# A nanobody on the helix and loops of a DUF934 domain

The surface covered by the starting nanobody consisted of a short helix, the loop leaving it and a few neighbouring residues. It belonged to a DUF934 domain-containing protein from Hyphomicrobiales, and it offered small side chains, exposed backbone and scattered charges. Nothing was measured in a laboratory: structures and outcomes alike came from computational prediction.

Target sequence: MPILKKGAWTSDEWISVDDDTELPAKGDLLVSLTRYQENTEALTARAGKLGVRLEASEAPEAIADVVGSFDLITIDFPAFKDGRGYSYARLLRERFGYTGELRAVGNVLRDQLSLMWRCGFDAFHVNQSITPEVFAESIGELTLVYQPTGVTKDTIMNARLK

Starting nanobody: QVQLVESGGGLVQAGGSLRLSCAASGSTSRILAVGWYRQAPGKERELVAAILIEKGSTYYADSVKGRFTISRDNAKNTVYLQMNSLKPEDTAVYYCAARLRNERDLYWGQGTQVTVSS

Numbering runs sequentially along each chain, not by an antibody scheme. The binder's CDR2 lay against target Thr40, Glu41 and Ala42, while its CDR3 reached from Thr44 to Asp71. In the binder's framework, Tyr37 hydrogen-bonded to the backbone of target Ala45 and Ala47, and Glu44 formed a salt bridge with target Lys26.

Each step mutated the binder and was compared with the parent sequence, meaning the best design up to that point.

## CDR2 and the helix around Glu41

Step 1 combined Ala50Leu, Leu52Ser and Tyr59His, and the modelled interface deteriorated sharply. In the parent, binder Ala50 had rested on target Glu41, Leu52 on Thr40 and Glu41, and Tyr59 on Ala42. The variant could not be placed reliably and was dropped. Crowding at 50 or lost nonpolar surface at 52 may have contributed, but the effects could not be separated.

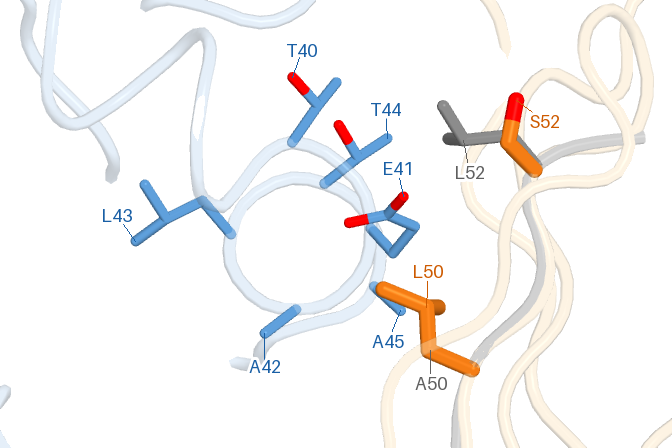
Leu52Ser and Ala50Leu are overlaid on the parent pose beside target Thr40 to Ala45, with old side chains gray, new ones orange and target residues blue. These views use one predicted model apiece and draw its polar contacts as dashes; the text follows the consensus of the predictions, so the two can differ.

In step 2, Leu52Ile, Ser57Arg and Arg101Phe together gave much lower predicted affinity. Binder Ser57 had hydrogen-bonded to target Glu41, next to the packing from Leu52, while Arg101 had only grazed target Asp65. An arginine near a glutamate looks attractive on paper, yet no dependable pose emerged, and the parent stayed.

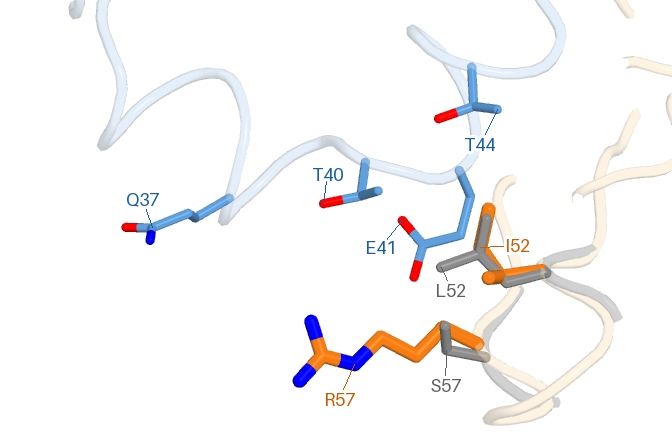
Leu52Ile and Ser57Arg are overlaid on the parent pose near target Thr40, Glu41 and Thr44.

Step 3 made Ser57Asn alone, which was computed to be unfavorable. The asparagine still lay against target Glu41 but lost the serine's hydrogen bond. Both side chains can donate one, so the longer amide probably had unsuitable geometry in this pose. Serine was retained.

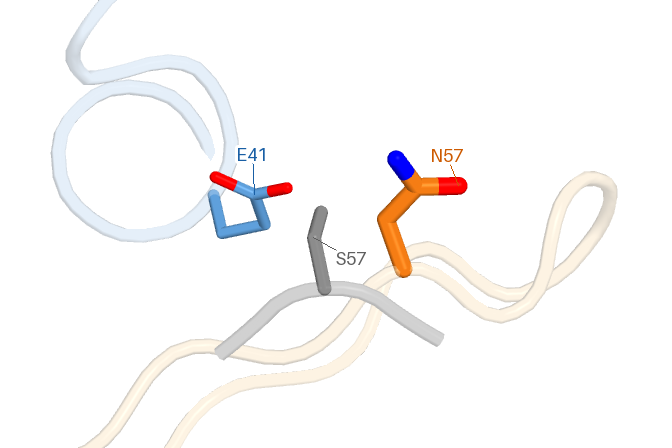
Ser57Asn is shown beside target Glu41.

## Around Thr44 and the end of the helix

Arg99Tyr, in step 4, was expected to hurt badly. Binder Arg99 had packed against target Thr44 and hydrogen-bonded to the backbone of Thr44 and Arg46. Carbonyls left exposed at the end of a helix suit a flexible, positively charged donor, which a tyrosine ring can hardly imitate. The variant had no convincing pose and was discarded.

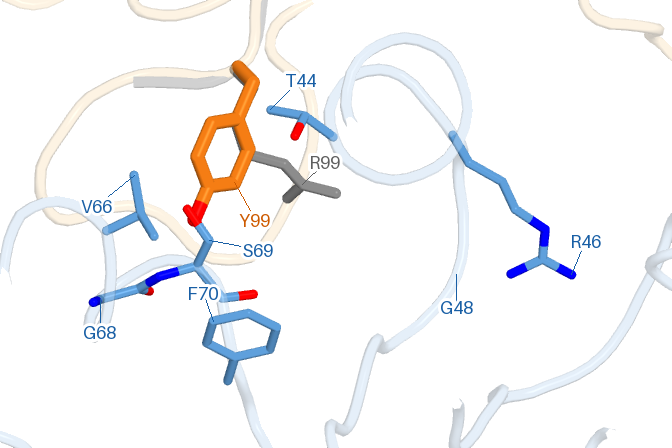
Arg99Tyr is overlaid on the parent pose near target Thr44, Arg46 and Gly48.

Step 5 brought Val34Thr, Tyr59Ser and Arg99Asn, and predicted affinity fell steeply. Binder Val34 had merely brushed target Ala45, but the other mutations removed the ring on Ala42 and the arginine that reached the target backbone. Either loss might explain why the variant had no reliable placement. None was kept.

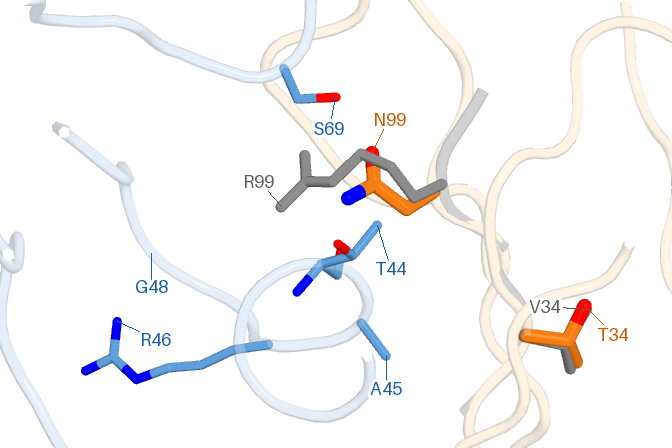
Arg99Asn and Val34Thr are overlaid on the parent pose near target Thr44, Ala45 and Arg46.

With Ala33Tyr in step 6, the modelled interface deteriorated severely. The methyl group of binder Ala33 had sat directly against target Thr44, probably leaving no room for a ring in that arrangement. No trustworthy pose was found, and alanine remained.

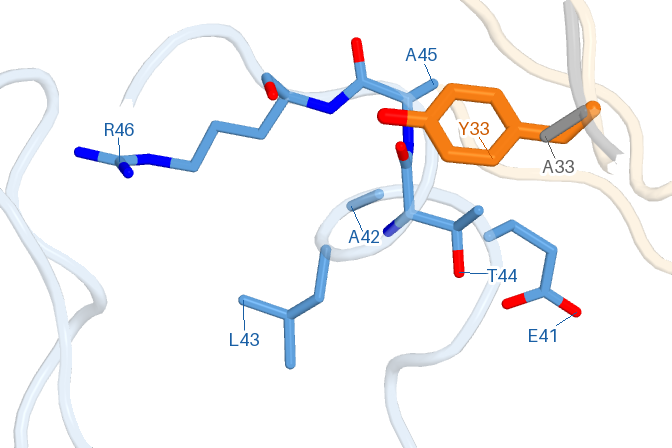
Ala33Tyr is overlaid on the parent pose against target Glu41 to Arg46.

Step 7 joined Val34Phe, Ser57Asn and Tyr59Leu, and the modelled interface improved. Binder Phe34 made no steady target contact, Leu59 covered target Glu41 as well as Ala42, and Asn57 formed the hydrogen bond to Glu41 that it had lacked in step 3.

The whole pose had shifted. Binder Leu32 now met target Ser69, Ala33 reached Ala45, and Lys55 formed a salt bridge with Asp65. Meanwhile, binder Tyr37 lost its hydrogen bonds to the target backbone, and Glu44 stopped packing against Lys26. No single mutation could be credited, but Asn57 showed how a side chain's fit can depend on its neighbours. This variant became the parent sequence.

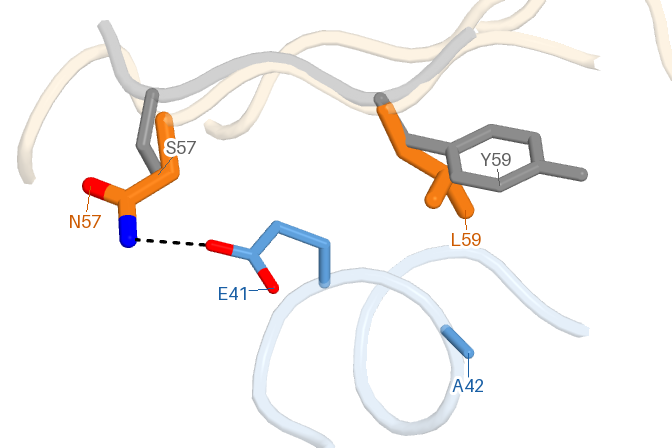
Tyr59Leu and Ser57Asn are shown near target Glu41 and Ala42, with the old binder overlaid on the new pose.

## The acidic residues in the loops

Step 8, Arg99Ile, was computed to be strongly unfavorable. In the shifted pose, binder Arg99 had hydrogen-bonded to the backbone of target Thr44 and Gly48, touched Ala45 and formed a salt bridge with Asp71. Isoleucine offers neither charge nor side-chain donors, which likely explains the absence of a credible pose. Arginine stayed.

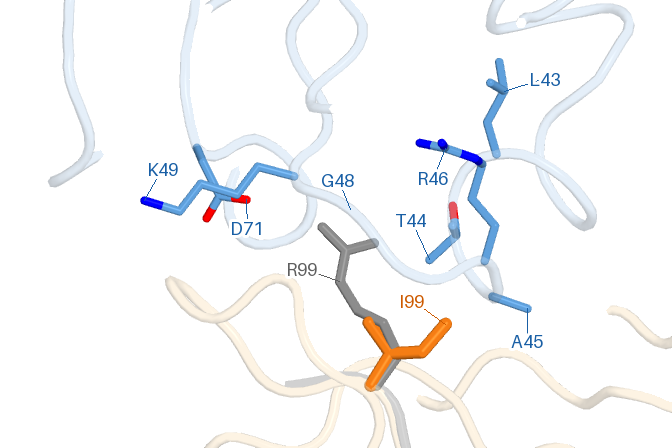
Arg99Ile is overlaid on the parent pose near target Thr44, Gly48 and Asp71.

Predicted affinity was far lower after Lys55Tyr in step 9. Binder Lys55 had done double duty, pairing its amine with target Asp65 while lying against Val66. Tyrosine could supply nonpolar surface but no positive charge, suggesting that the salt bridge mattered. The variant lacked a settled pose and was set aside.

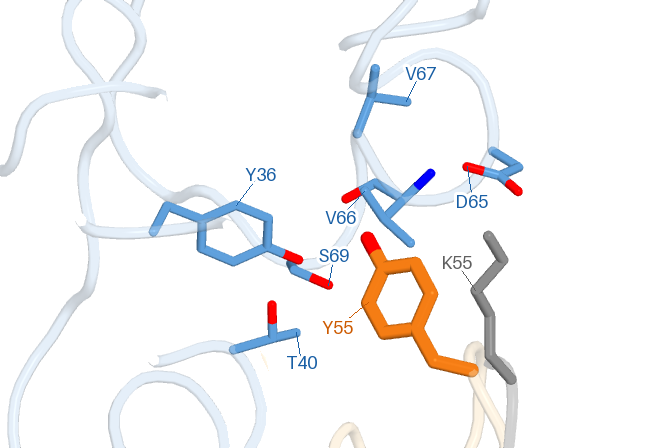
Lys55Tyr is overlaid on the parent pose near target Asp65 and Val66.

Step 10 combined Leu32Val, Leu59Tyr and Arg104Lys, a set expected to hurt greatly. The binder's leucines had covered target Ser69 and the Glu41–Ala42 patch, respectively. Binder Arg104 had formed salt bridges with target Glu13 and Asp28, plus a backbone hydrogen bond with Gly48. Lysine keeps the charge but may span two carboxylates less well. With no reliable pose, the cause stayed unresolved and the parent was unchanged.

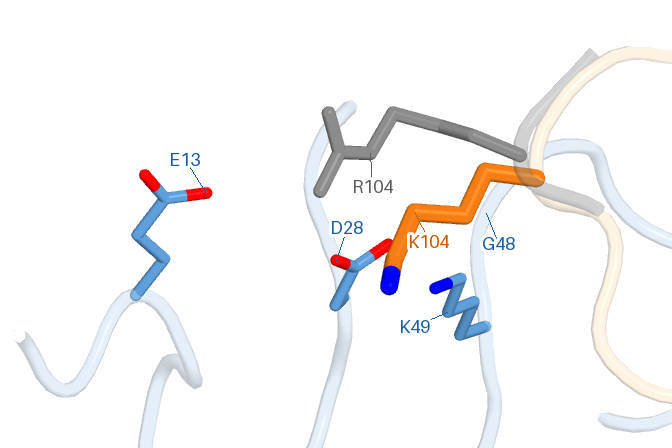
Arg104Lys is overlaid on the parent pose among target Glu13, Asp28, Gly48 and Lys49.

## The Val66–Gly68 patch and its neighbours

Glu54Tyr, in step 11, raised predicted affinity. Binder Glu54 had contacted target Val66, and the tyrosine extended that packing to Gly68. Glycine leaves an open surface on which a flat ring can lie, and removing a negative charge near target Asp65 may also have helped. Tyr54 was carried into the parent sequence.

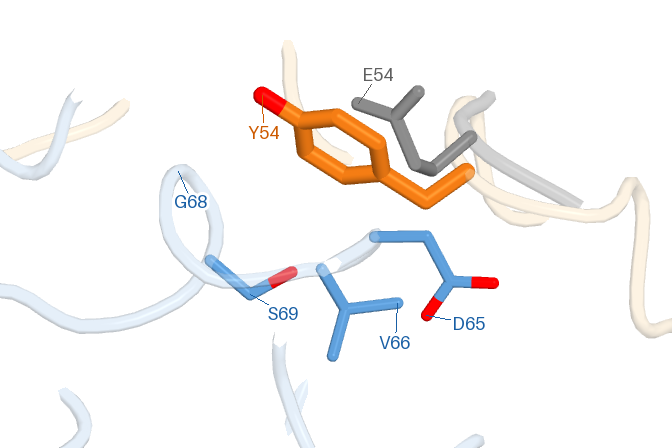
Glu54Tyr is shown beside target Asp65, Val66, Gly68 and Ser69.

Step 12 made Ala50Leu, Tyr54Asp and Asn102Leu, and the modelled interface deteriorated drastically. Binder Ala50 had been only marginally in contact with target Ala45. Asp54, however, replaced the ring over Val66 and Gly68 with a short acid, and Leu102 could not reproduce the asparagine's hydrogen bond to target Lys49. These were plausible costs, though no usable pose distinguished them. The set was rejected.

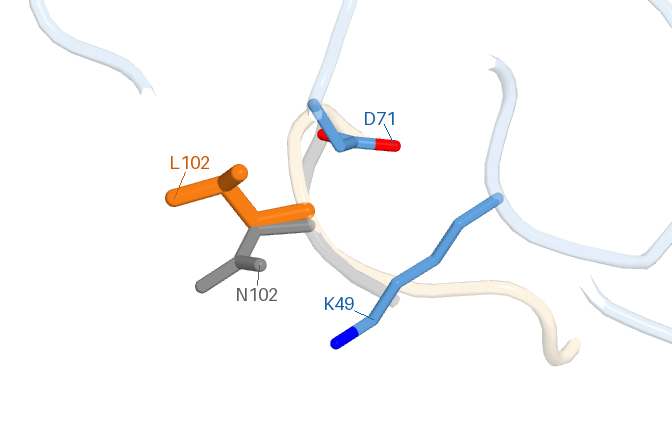
Asn102Leu is overlaid on the parent pose near target Lys49 and Asp71.

Together, Ala33Tyr, Leu52Ile and Asn57Phe were computed to be highly unfavorable in step 13. The binder moved, with Tyr33 hydrogen-bonding to the backbone of target Thr44. Ile52 left the helix for target Val66 and Gly68, and Phe57 lay on Asp65 and Val66 instead of bonding to Glu41. Binder Tyr54 and Leu32 lost their packing, while Tyr37 returned to target Ala45. The new contacts apparently did not compensate for the old, and the parent stood.

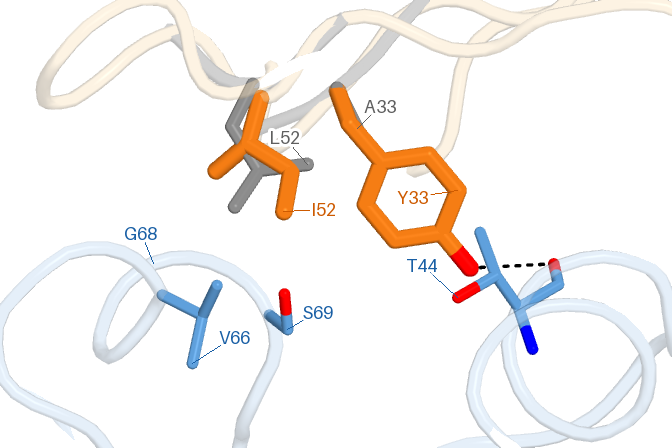
Leu52Ile and Ala33Tyr are shown near target Thr44, Val66 and Gly68, with the old binder overlaid on the new pose.

Step 14 introduced Tyr54Glu, Lys55Ser and Leu59Tyr, with much lower predicted affinity. Binder positions 54 and 55 lost steady contact with the target, and Tyr59 touched Ala42 but not Glu41. The pose shifted, bringing binder Tyr37 onto target Ala45 and Arg46 while separating Leu32 from Ser69 and breaking the Arg99 salt bridge to Asp71. Again, framework contact seemed a poor substitute for the CDR contacts. The variant was dropped.

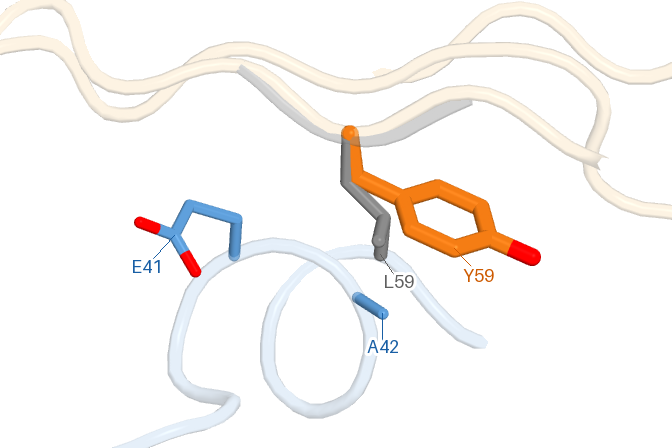
Leu59Tyr is shown near target Glu41 and Ala42, with the old binder overlaid on the new pose.

## Between Ser69 and the helix

On its own in step 15, Leu32Val was expected to hurt substantially. Binder Leu32 had packed against target Ser69, and the shorter, β-branched valine may have fallen short or altered CDR1's shape. No dependable pose remained, so leucine was kept. This mutation alone could therefore have accounted for step 10.

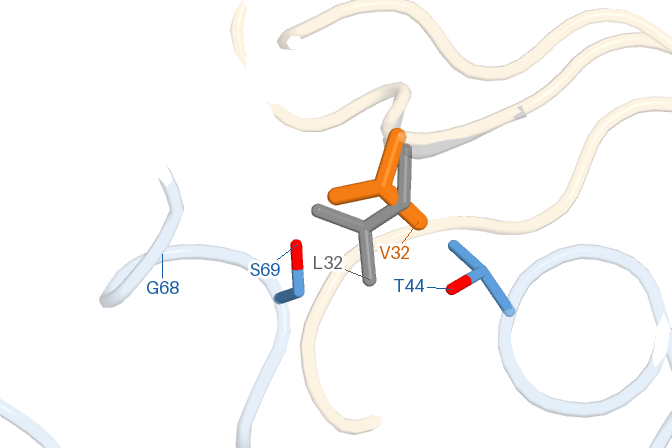
Leu32Val is overlaid on the parent pose near target Thr44, Gly68 and Ser69.

Step 16 combined Tyr54Leu, Thr58Asn and Arg99Glu, and the modelled interface deteriorated heavily. Binder Thr58 had scarcely reached target Glu41, but Leu54 removed the ring over Val66 and Gly68, and Glu99 put a negative charge where arginine had met Asp71 and backbone carbonyls. Repulsion was a reasonable suspect, though it was not isolated. The variant could not be placed with confidence and was discarded.

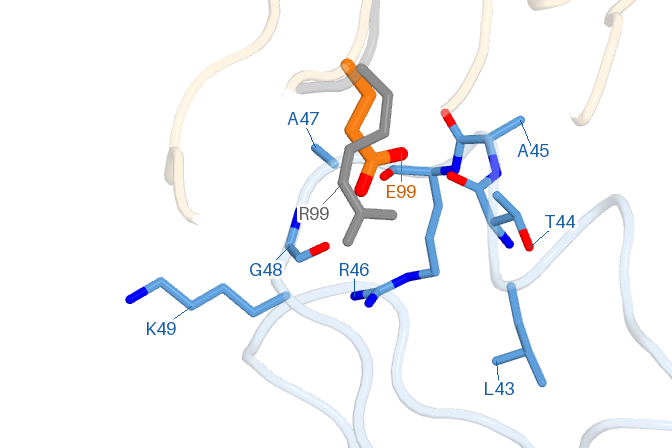
Arg99Glu is overlaid on the parent pose beside target Leu43 to Lys49.

## The complex as a whole

The best design came from step 11 and carried Val34Phe, Glu54Tyr, Ser57Asn and Tyr59Leu. Its interface was confidently modelled, and its predicted affinity was far higher than that of the starting nanobody.

Final nanobody: QVQLVESGGGLVQAGGSLRLSCAASGSTSRILAFGWYRQAPGKERELVAAILIYKGNTLYADSVKGRFTISRDNAKNTVYLQMNSLKPEDTAVYYCAARLRNERDLYWGQGTQVTVSS

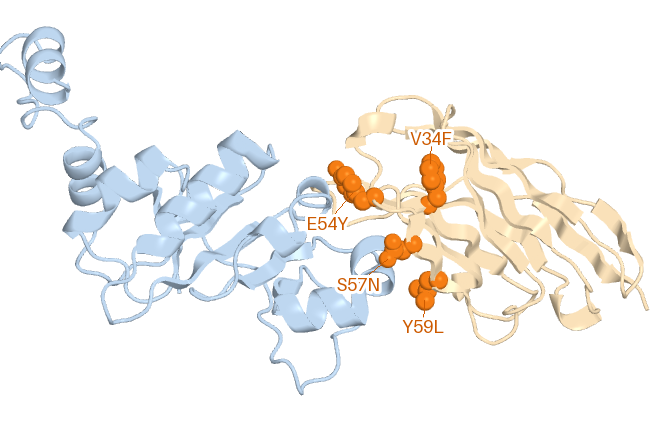
The final complex is shown with the target pale blue, the binder pale orange and the side chains that differ from the start as orange spheres.

On this target, the predictions favored positive side chains facing the acidic loops. Single mutations supported binder Arg99, between the target backbone and Asp71, and Lys55, beside Asp65. Binder Arg104 at target Glu13 and Asp28, and the polar Asn102 at Lys49, fitted the modelled contacts but were never tested alone.

They also favored closely sized packing: a small binder Ala33 against target Thr44, Leu32 reaching Ser69, and a Tyr54 ring over Val66 and Gly68. Along the helix, the best design used Leu52 and Leu59 around a hydrogen-bond donor at 57, where asparagine suited Glu41 only in the company of Phe34 and Leu59. The changes to avoid, by these predictions, were bulk at 33, shortening at 32, an acid at 54 and loss of positive charge at 55 or 99.